Interviewer: The target is a DUF2867 domain-containing protein, possibly one domain of it: METVLPGAHYTDTFSRPINETATPEQWARALFGDVPGPGARLIWRGLLGLRLSRGPSAETVAGWRIAERGDDWIRLETTSWFLTANLLVTAADDRLTLSTYLRYDRRIGYLVWPPLSAVHRRLAPGLLRDAKLRP

The starting binder is a nanobody, numbered sequentially rather than by an antibody scheme: QVQLVESGGGLVQAGGSLRLSCVVSGSVSSNSIMGWYRQAPGKQRELVAAILSEDLTYYVDSVKGRFTISKDNAKKTVYLQMNSLKPEDTADYFCNLFKYLNSGGSVWGQGTQVTVSS

Structure prediction before any mutation:
Amino acid sequence: METVLPGAHYTDTFSRPINETATPEQWARALFGDVPGPGARLIWRGLLGLRLSRGPSAETVAGWRIAERGDDWIRLETTSWFLTANLLVTAADDRLTLSTYLRYDRRIGYLVWPPLSAVHRRLAPGLLRDAKLRP
Amino acid sequence: QVQLVESGGGLVQAGGSLRLSCVVSGSVSSNSIMGWYRQAPGKQRELVAAILSEDLTYYVDSVKGRFTISKDNAKKTVYLQMNSLKPEDTADYFCNLFKYLNSGGSVWGQGTQVTVSS
Repeated sequence: METVLPGAHYTDTFSRPINETATPEQWARALFGDVPGPGARLIWRGLLGLRLSRGPSAETVAGWRIAERGDDWIRLETTSWFLTANLLVTAADDRLTLSTYLRYDRRIGYLVWPPLSAVHRRLAPGLLRDAKLRP
Repeated sequence: QVQLVESGGGLVQAGGSLRLSCVVSGSVSSNSIMGWYRQAPGKQRELVAAILSEDLTYYVDSVKGRFTISKDNAKKTVYLQMNSLKPEDTADYFCNLFKYLNSGGSVWGQGTQVTVSS
């Protein structure tokens, strides 16, 4: 089976049922927005150092580069000085699924991500629950 | 429906201390993060501190070691203890509630003024 990020040191997956039809990109924008919000700026840019573009773009979601689009999924990617990060948003089989893939490019990743990963696992279900498509 | 009310600001001399309180009313999503922002005259609003969990907090470098964020879940209150205050800390301080990683759902209080005299 092909992996999203070869050599990933951390992966997780969260999903919920959905009853609306929308593209994976529409769902990614429902999860994270077109530009980074306050939480994204704190977590991704502030604490993880991930590169986020500032403005809205057809080629970004919340500052993440859109690396690939499939029929029922979209892959977002960015890096920091110690992490390579991928997010996979899948909208298929009446489920919205968010998968996170991180590779630690430097050993400090083993110190920085673990405490944040606990917060992420606690809060990600609410992130999916709160994703609402725009009318 | 969610409202945030700050209190505890005032005038204090340099080196002094203040404790800000932010009381949350209404229904709060479990994926919400609370933070304190400040805005000095002519400046952009900046994040000062956030509490992501009981064990994980964030502080902007200029306040590390001087400010402490904490929360009391039973009282639905977030605190900012500000010690060793400097004139540069003079600003309107705002409590903010925002969602984990989402762009929407940010809620602001009306703010409380902190003035630090030299």

What does the site look like?

Designer: It is mostly helical. Nonpolar target residues such as F32, I43, W44, L123 and L127 lie alongside the charged R122, R129 and D130. None of these binders has been made or tested, so every structure and outcome is computed.

Interviewer: Do the mutations N31Y, K99T and L101F make a better binder?

Designer: No, a far poorer one is predicted. In CDR1, tyrosine loses N31's hydrogen bonds to target G126 and D130. In CDR3, threonine drops the salt bridge to D130, and phenylalanine keeps only part of leucine's packing, losing target A40 and I43. Any of these could contribute.

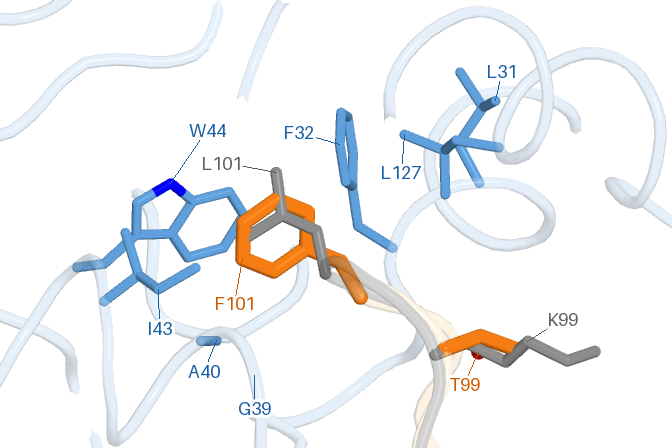
L101F and K99T near target F32, I43 and W44, with old side chains gray, new ones orange and target residues blue. Dashes in these pictures mark polar contacts in a single prediction; a bond that most other predictions lack is treated as absent in the text.

Interviewer: Could N31D with S53T boost binding?

Designer: No, the pair is predicted to reduce binding. D31 gains a salt bridge to target R129 but loses asparagine's hydrogen bonds and sits near target D130, where like charges probably repel. Position 53, in CDR2, only grazes the target either way.

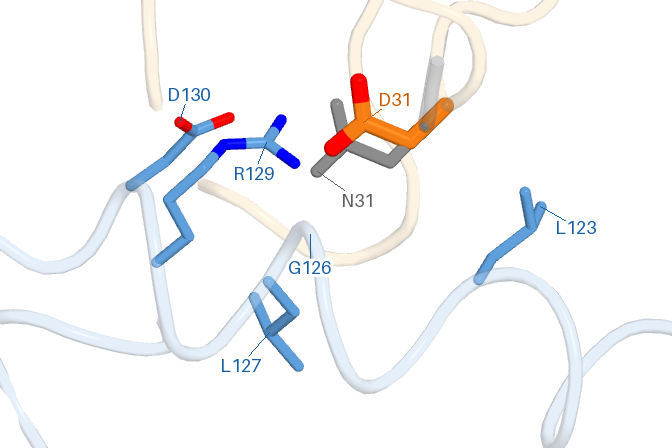
N31D beside target G126, R129 and D130.

Interviewer: With S30D, N102S and S106D, would binding stay the same?

Designer: No, it is predicted to increase, so this variant becomes the parent, the design that further mutations build on. D30 turns a hydrogen bond with target R129 into a salt bridge, and D106 settles against target P38. Those gains plausibly outweigh losing N102's hydrogen bond to the backbone of target L31.

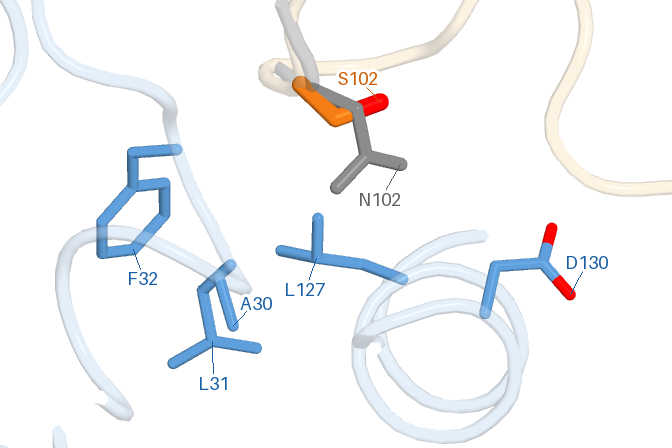
N102S near target L31, F32 and L127.

Interviewer: Is binding diminished by L56V and G104E?

Designer: No, predicted binding is about level, and the parent stays. Valine in CDR2 keeps target P115 and swaps L116 for V119, one nonpolar neighbour for another. E104 only brushes the target.

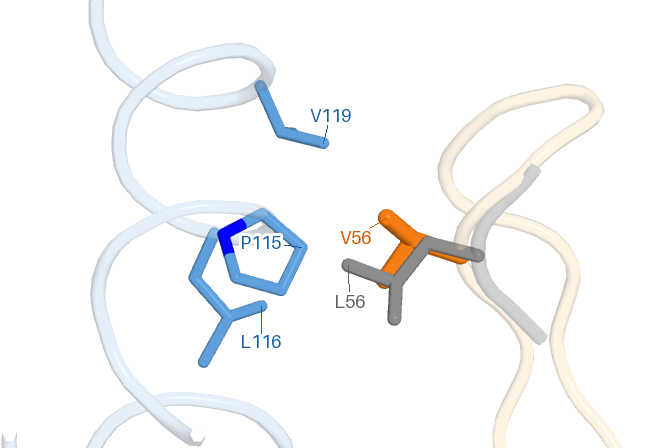
L56V against target P115, L116 and V119.

Interviewer: Is the D30S, L101G, S103N variant a better binder?

Designer: No, it is modelled as much poorer. Serine gives up the bridge to target R129, and glycine has no side chain to fill L101's place among target F32, I43 and W44. N103's new contact with target G33 seems little compensation.

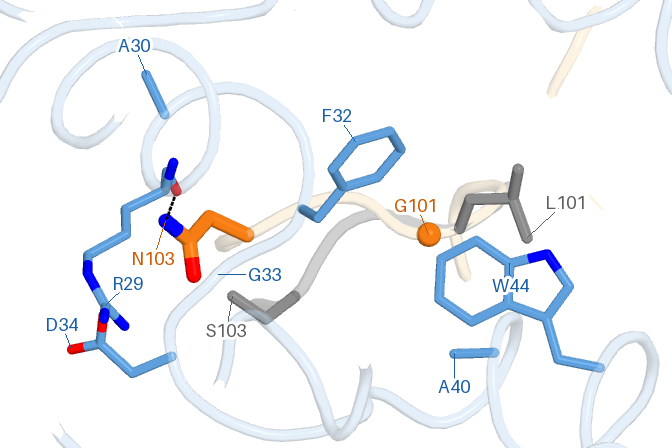
L101G and S103N near target F32, G33 and W44.

Interviewer: Could N31I, L52N and L56G strengthen binding?

Designer: No, they are expected to weaken it greatly, and no reliable bound structure emerges. Isoleucine cannot make N31's side-chain hydrogen bonds, while the parent's two leucines cover target I43, V119, P115 and L116. Stripping that nonpolar cover is a plausible cost.

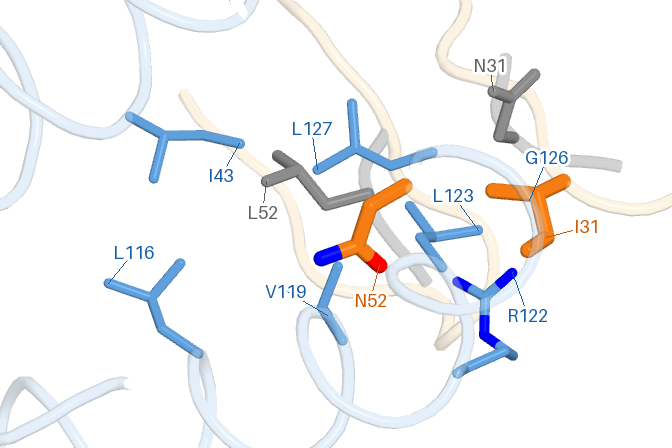
L52N and N31I, overlaid on the parent's pose, near target I43, V119 and G126.

Interviewer: Would Y58H and Y100R leave binding unchanged?

Designer: No, the prediction is a steep fall, with no trustworthy pose. In the parent, Y58 rests on target L42 and L47, and Y100 lies against target I43 and L123 while hydrogen bonding to H120. A charged arginine probably suits such greasy surroundings badly.

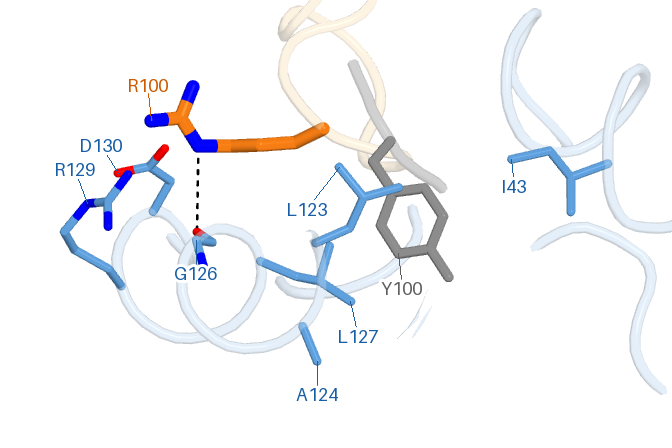
Y100R near target I43, L123 and L127.

Interviewer: Do I33L, F98W and Y100L diminish binding?

Designer: Yes, sharply in the prediction, and the binder's placement is uncertain. I33 only skims target L123, but F98 fits against target P38, G39 and L42, where tryptophan may be too bulky. Leucine also lacks Y100's ring and hydroxyl.

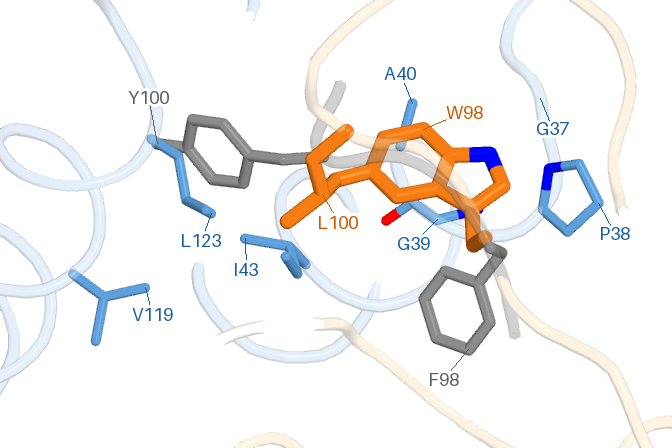
Y100L and F98W near target P38, G39, I43 and L123.

Interviewer: Do F98L, K99L and S103R give a better binder?

Designer: No, a poorer one is expected. L98 keeps target P38 but no longer reaches G39 or L42, and L99 cannot pair with target D130. R103 contacts target G33, while the binder's N31 loses its hydrogen bonds.

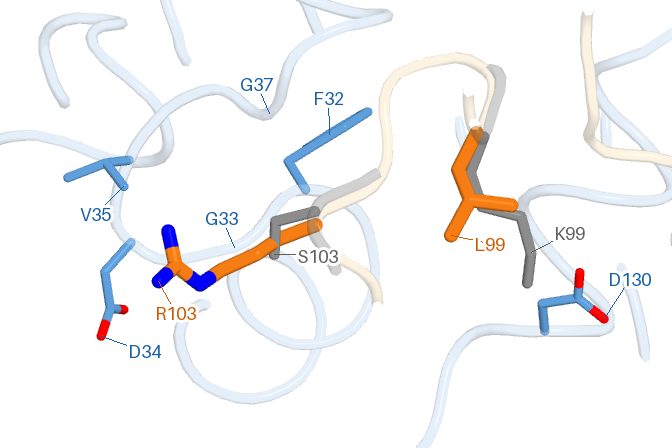
S103R and K99L near target G33 and D130.

Interviewer: Might N31I with Y100N boost binding?

Designer: No, modelled binding falls heavily. I31 holds no lasting contact. N100 finds target L127 and D130 but abandons I43, H120 and L123. The binder's D30 and L52 also lose partners, suggesting that the whole interface shifts.

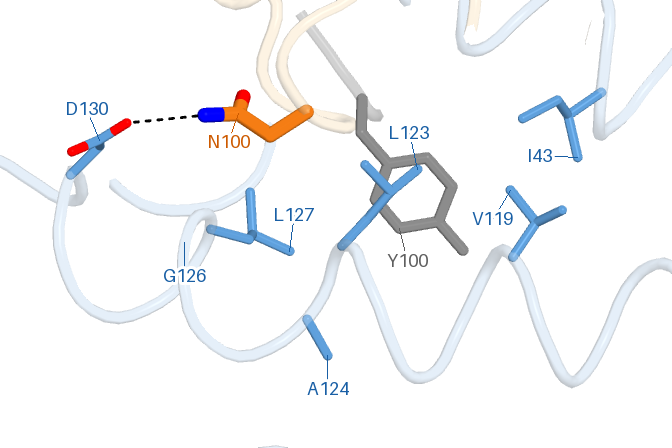
Y100N near target I43, L123, L127 and D130.

Interviewer: With F98W, Y100L and L101F, would binding hold steady?

Designer: No, predicted binding drops far, without a dependable pose. These CDR3 positions cover target P38, I43, W44 and L123 in the parent. All three replacements are hydrophobic, so I infer that shape matters as well as greasiness.

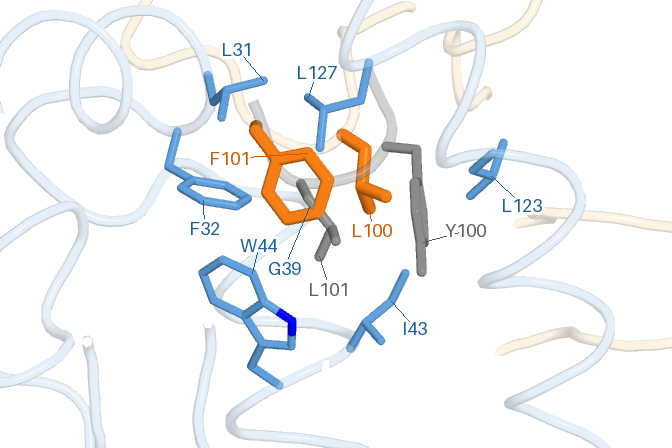
L101F and Y100L near target F32, I43, W44 and L123.

Interviewer: Is binding diminished in the S53D, G104E variant?

Designer: No, it is predicted to be enhanced, and this becomes the parent. Where serine only grazed the target, D53 packs against V119 and forms a salt bridge with R122. E104 merely brushes target P38, so the new charge pair is the likelier explanation, though it isn't tried alone.

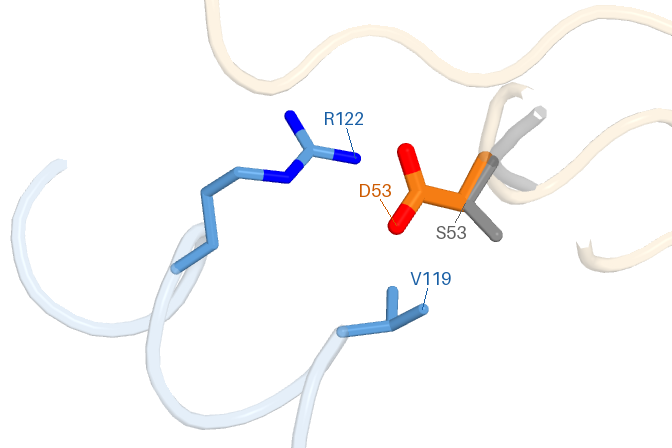
S53D beside target V119 and R122.

Interviewer: Do Y100F and L101I improve the binder?

Designer: No, it is computed to be far poorer. Without the hydroxyl, F100 loses the hydrogen bond to target H120 and moves toward W44, where L101 sat. I101 loses target I43 and W44, and the binder's K99 loses its salt bridge. Even conservative changes seem to rearrange this loop.

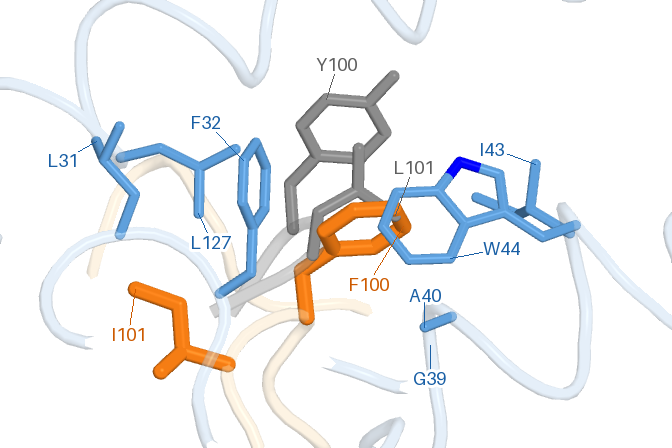
Y100F and L101I among target F32, I43, W44 and L127.

Interviewer: Could V28I, D30S and L56V raise affinity?

Designer: No, they are predicted to lower it greatly. Position 28 makes no stable contact either way, and V56 holds only target V119. Since L56V appeared in a level variant earlier, I suspect the lost bridge from D30 to target R129, though the contacts don't fully explain so large a drop.

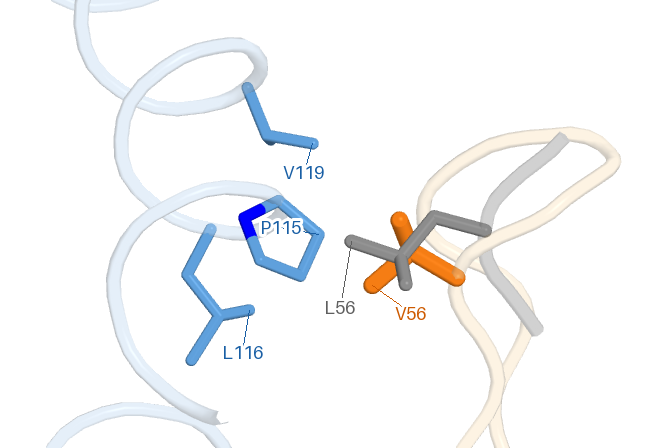
L56V near target P115, L116 and V119.

Interviewer: Would binding be the same with Y58L and S103I?

Designer: No, it is expected to decrease. L58 still contacts target L47. In this parent, S103 hydrogen bonds to the backbone of target A30 and L31, and isoleucine trades those bonds for packing on F32 and G33, perhaps a poor exchange.

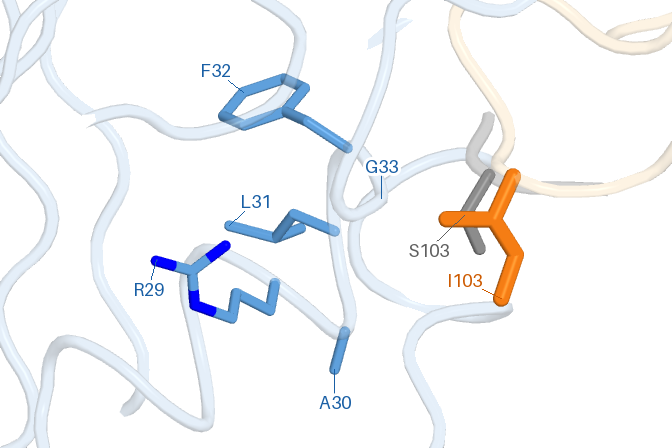
S103I near target A30, L31, F32 and G33.

Interviewer: Do L56V, S103G and G105N diminish binding?

Designer: No, the model has it enhanced, making this the parent. G103 replaces serine's bonds with a backbone-to-backbone hydrogen bond to target F32, perhaps helped by glycine's flexibility. V56 trades target L116 for V119, and N105 only skims target P38. Some contacts disappear, including the binder's N31 bond to target D130, so the gain isn't fully explained.

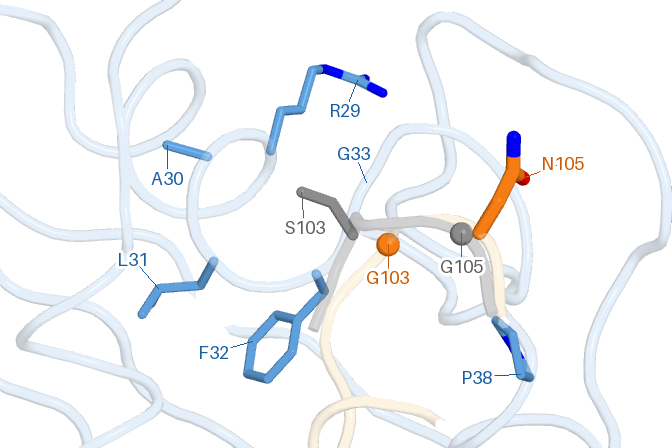
S103G and G105N near target L31, F32 and P38.

Interviewer: Is the D30S, V56L, E104G variant a better binder?

Designer: No, it is predicted to be poorer. L56 returns from target V119 to L116, and position 104 only grazes the target either way. The clearest loss is again the salt bridge to target R129.

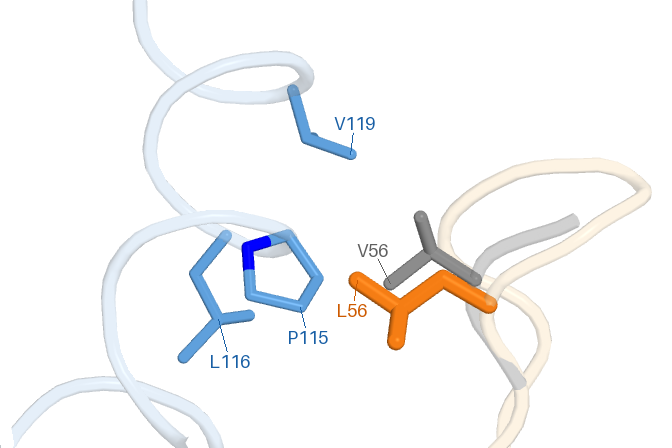
V56L against target P115, L116 and V119.

Interviewer: Could L101D, S102Y and G103R boost binding?

Designer: No, they are expected to reduce it severely, and no credible pose is found. Aspartate would put a charge where leucine nestles among target F32, I43 and W44. Tyrosine and arginine add bulk where small residues sat, possibly disturbing G103's backbone bond to target F32.

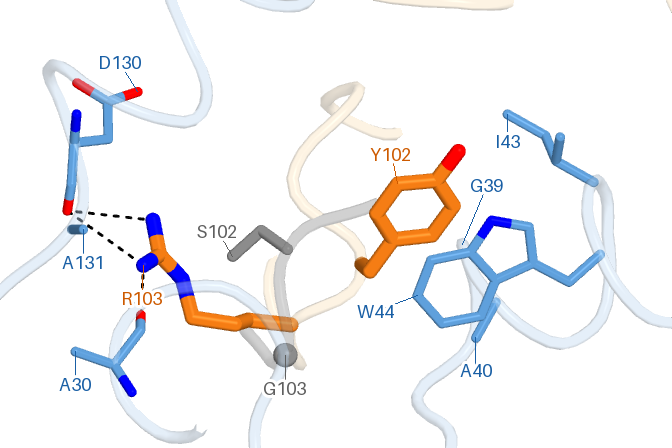
S102Y and G103R near target A40, I43 and W44.

Interviewer: Which design comes out best overall?

Designer: The one carrying S30D, S53D, L56V, N102S, S103G, G104E, G105N and S106D. It has a confidently modelled interface and is predicted to bind far better than the start.

Its sequence is: QVQLVESGGGLVQAGGSLRLSCVVSGSVSDNSIMGWYRQAPGKQRELVAAILDEDVTYYVDSVKGRFTISKDNAKKTVYLQMNSLKPEDTADYFCNLFKYLSGENDVWGQGTQVTVSS

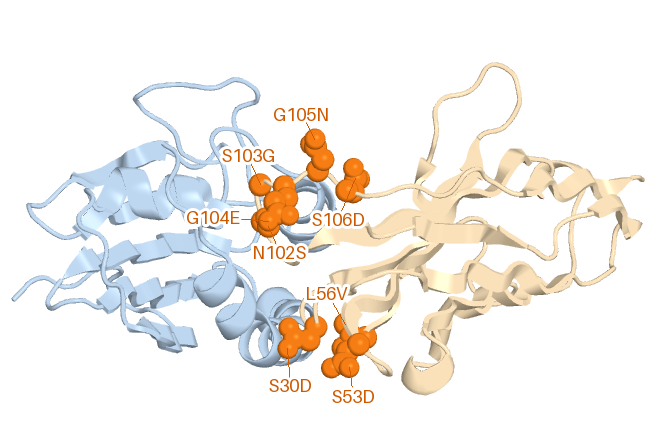
The final complex, with the target pale blue, the binder pale orange and side chains that differ from the start as orange spheres.

Interviewer: So what does this target want from a binder?

Designer: The predictions favor a closely fitted CDR3 core: F98 on target P38, G39 and L42, Y100 on target I43 and L123 with a hydrogen bond to H120, and L101 among target F32, I43 and W44. Every variant altering these fares worse, though always alongside other mutations. In CDR2, the binder's L52, Y58 and a leucine or valine at 56 extend the nonpolar cover.

Around that core, they favor complementary charges: binder D30 with target R129, binder D53 with target R122, and binder K99 with target D130. They also favor asparagine at 31, bonding to the backbone of target G126, and a small residue at 103 that can bond to the target's backbone. They argue against breaking those salt bridges, placing an acid at 31 beside target D130, and putting charges or differently shaped side chains into the core.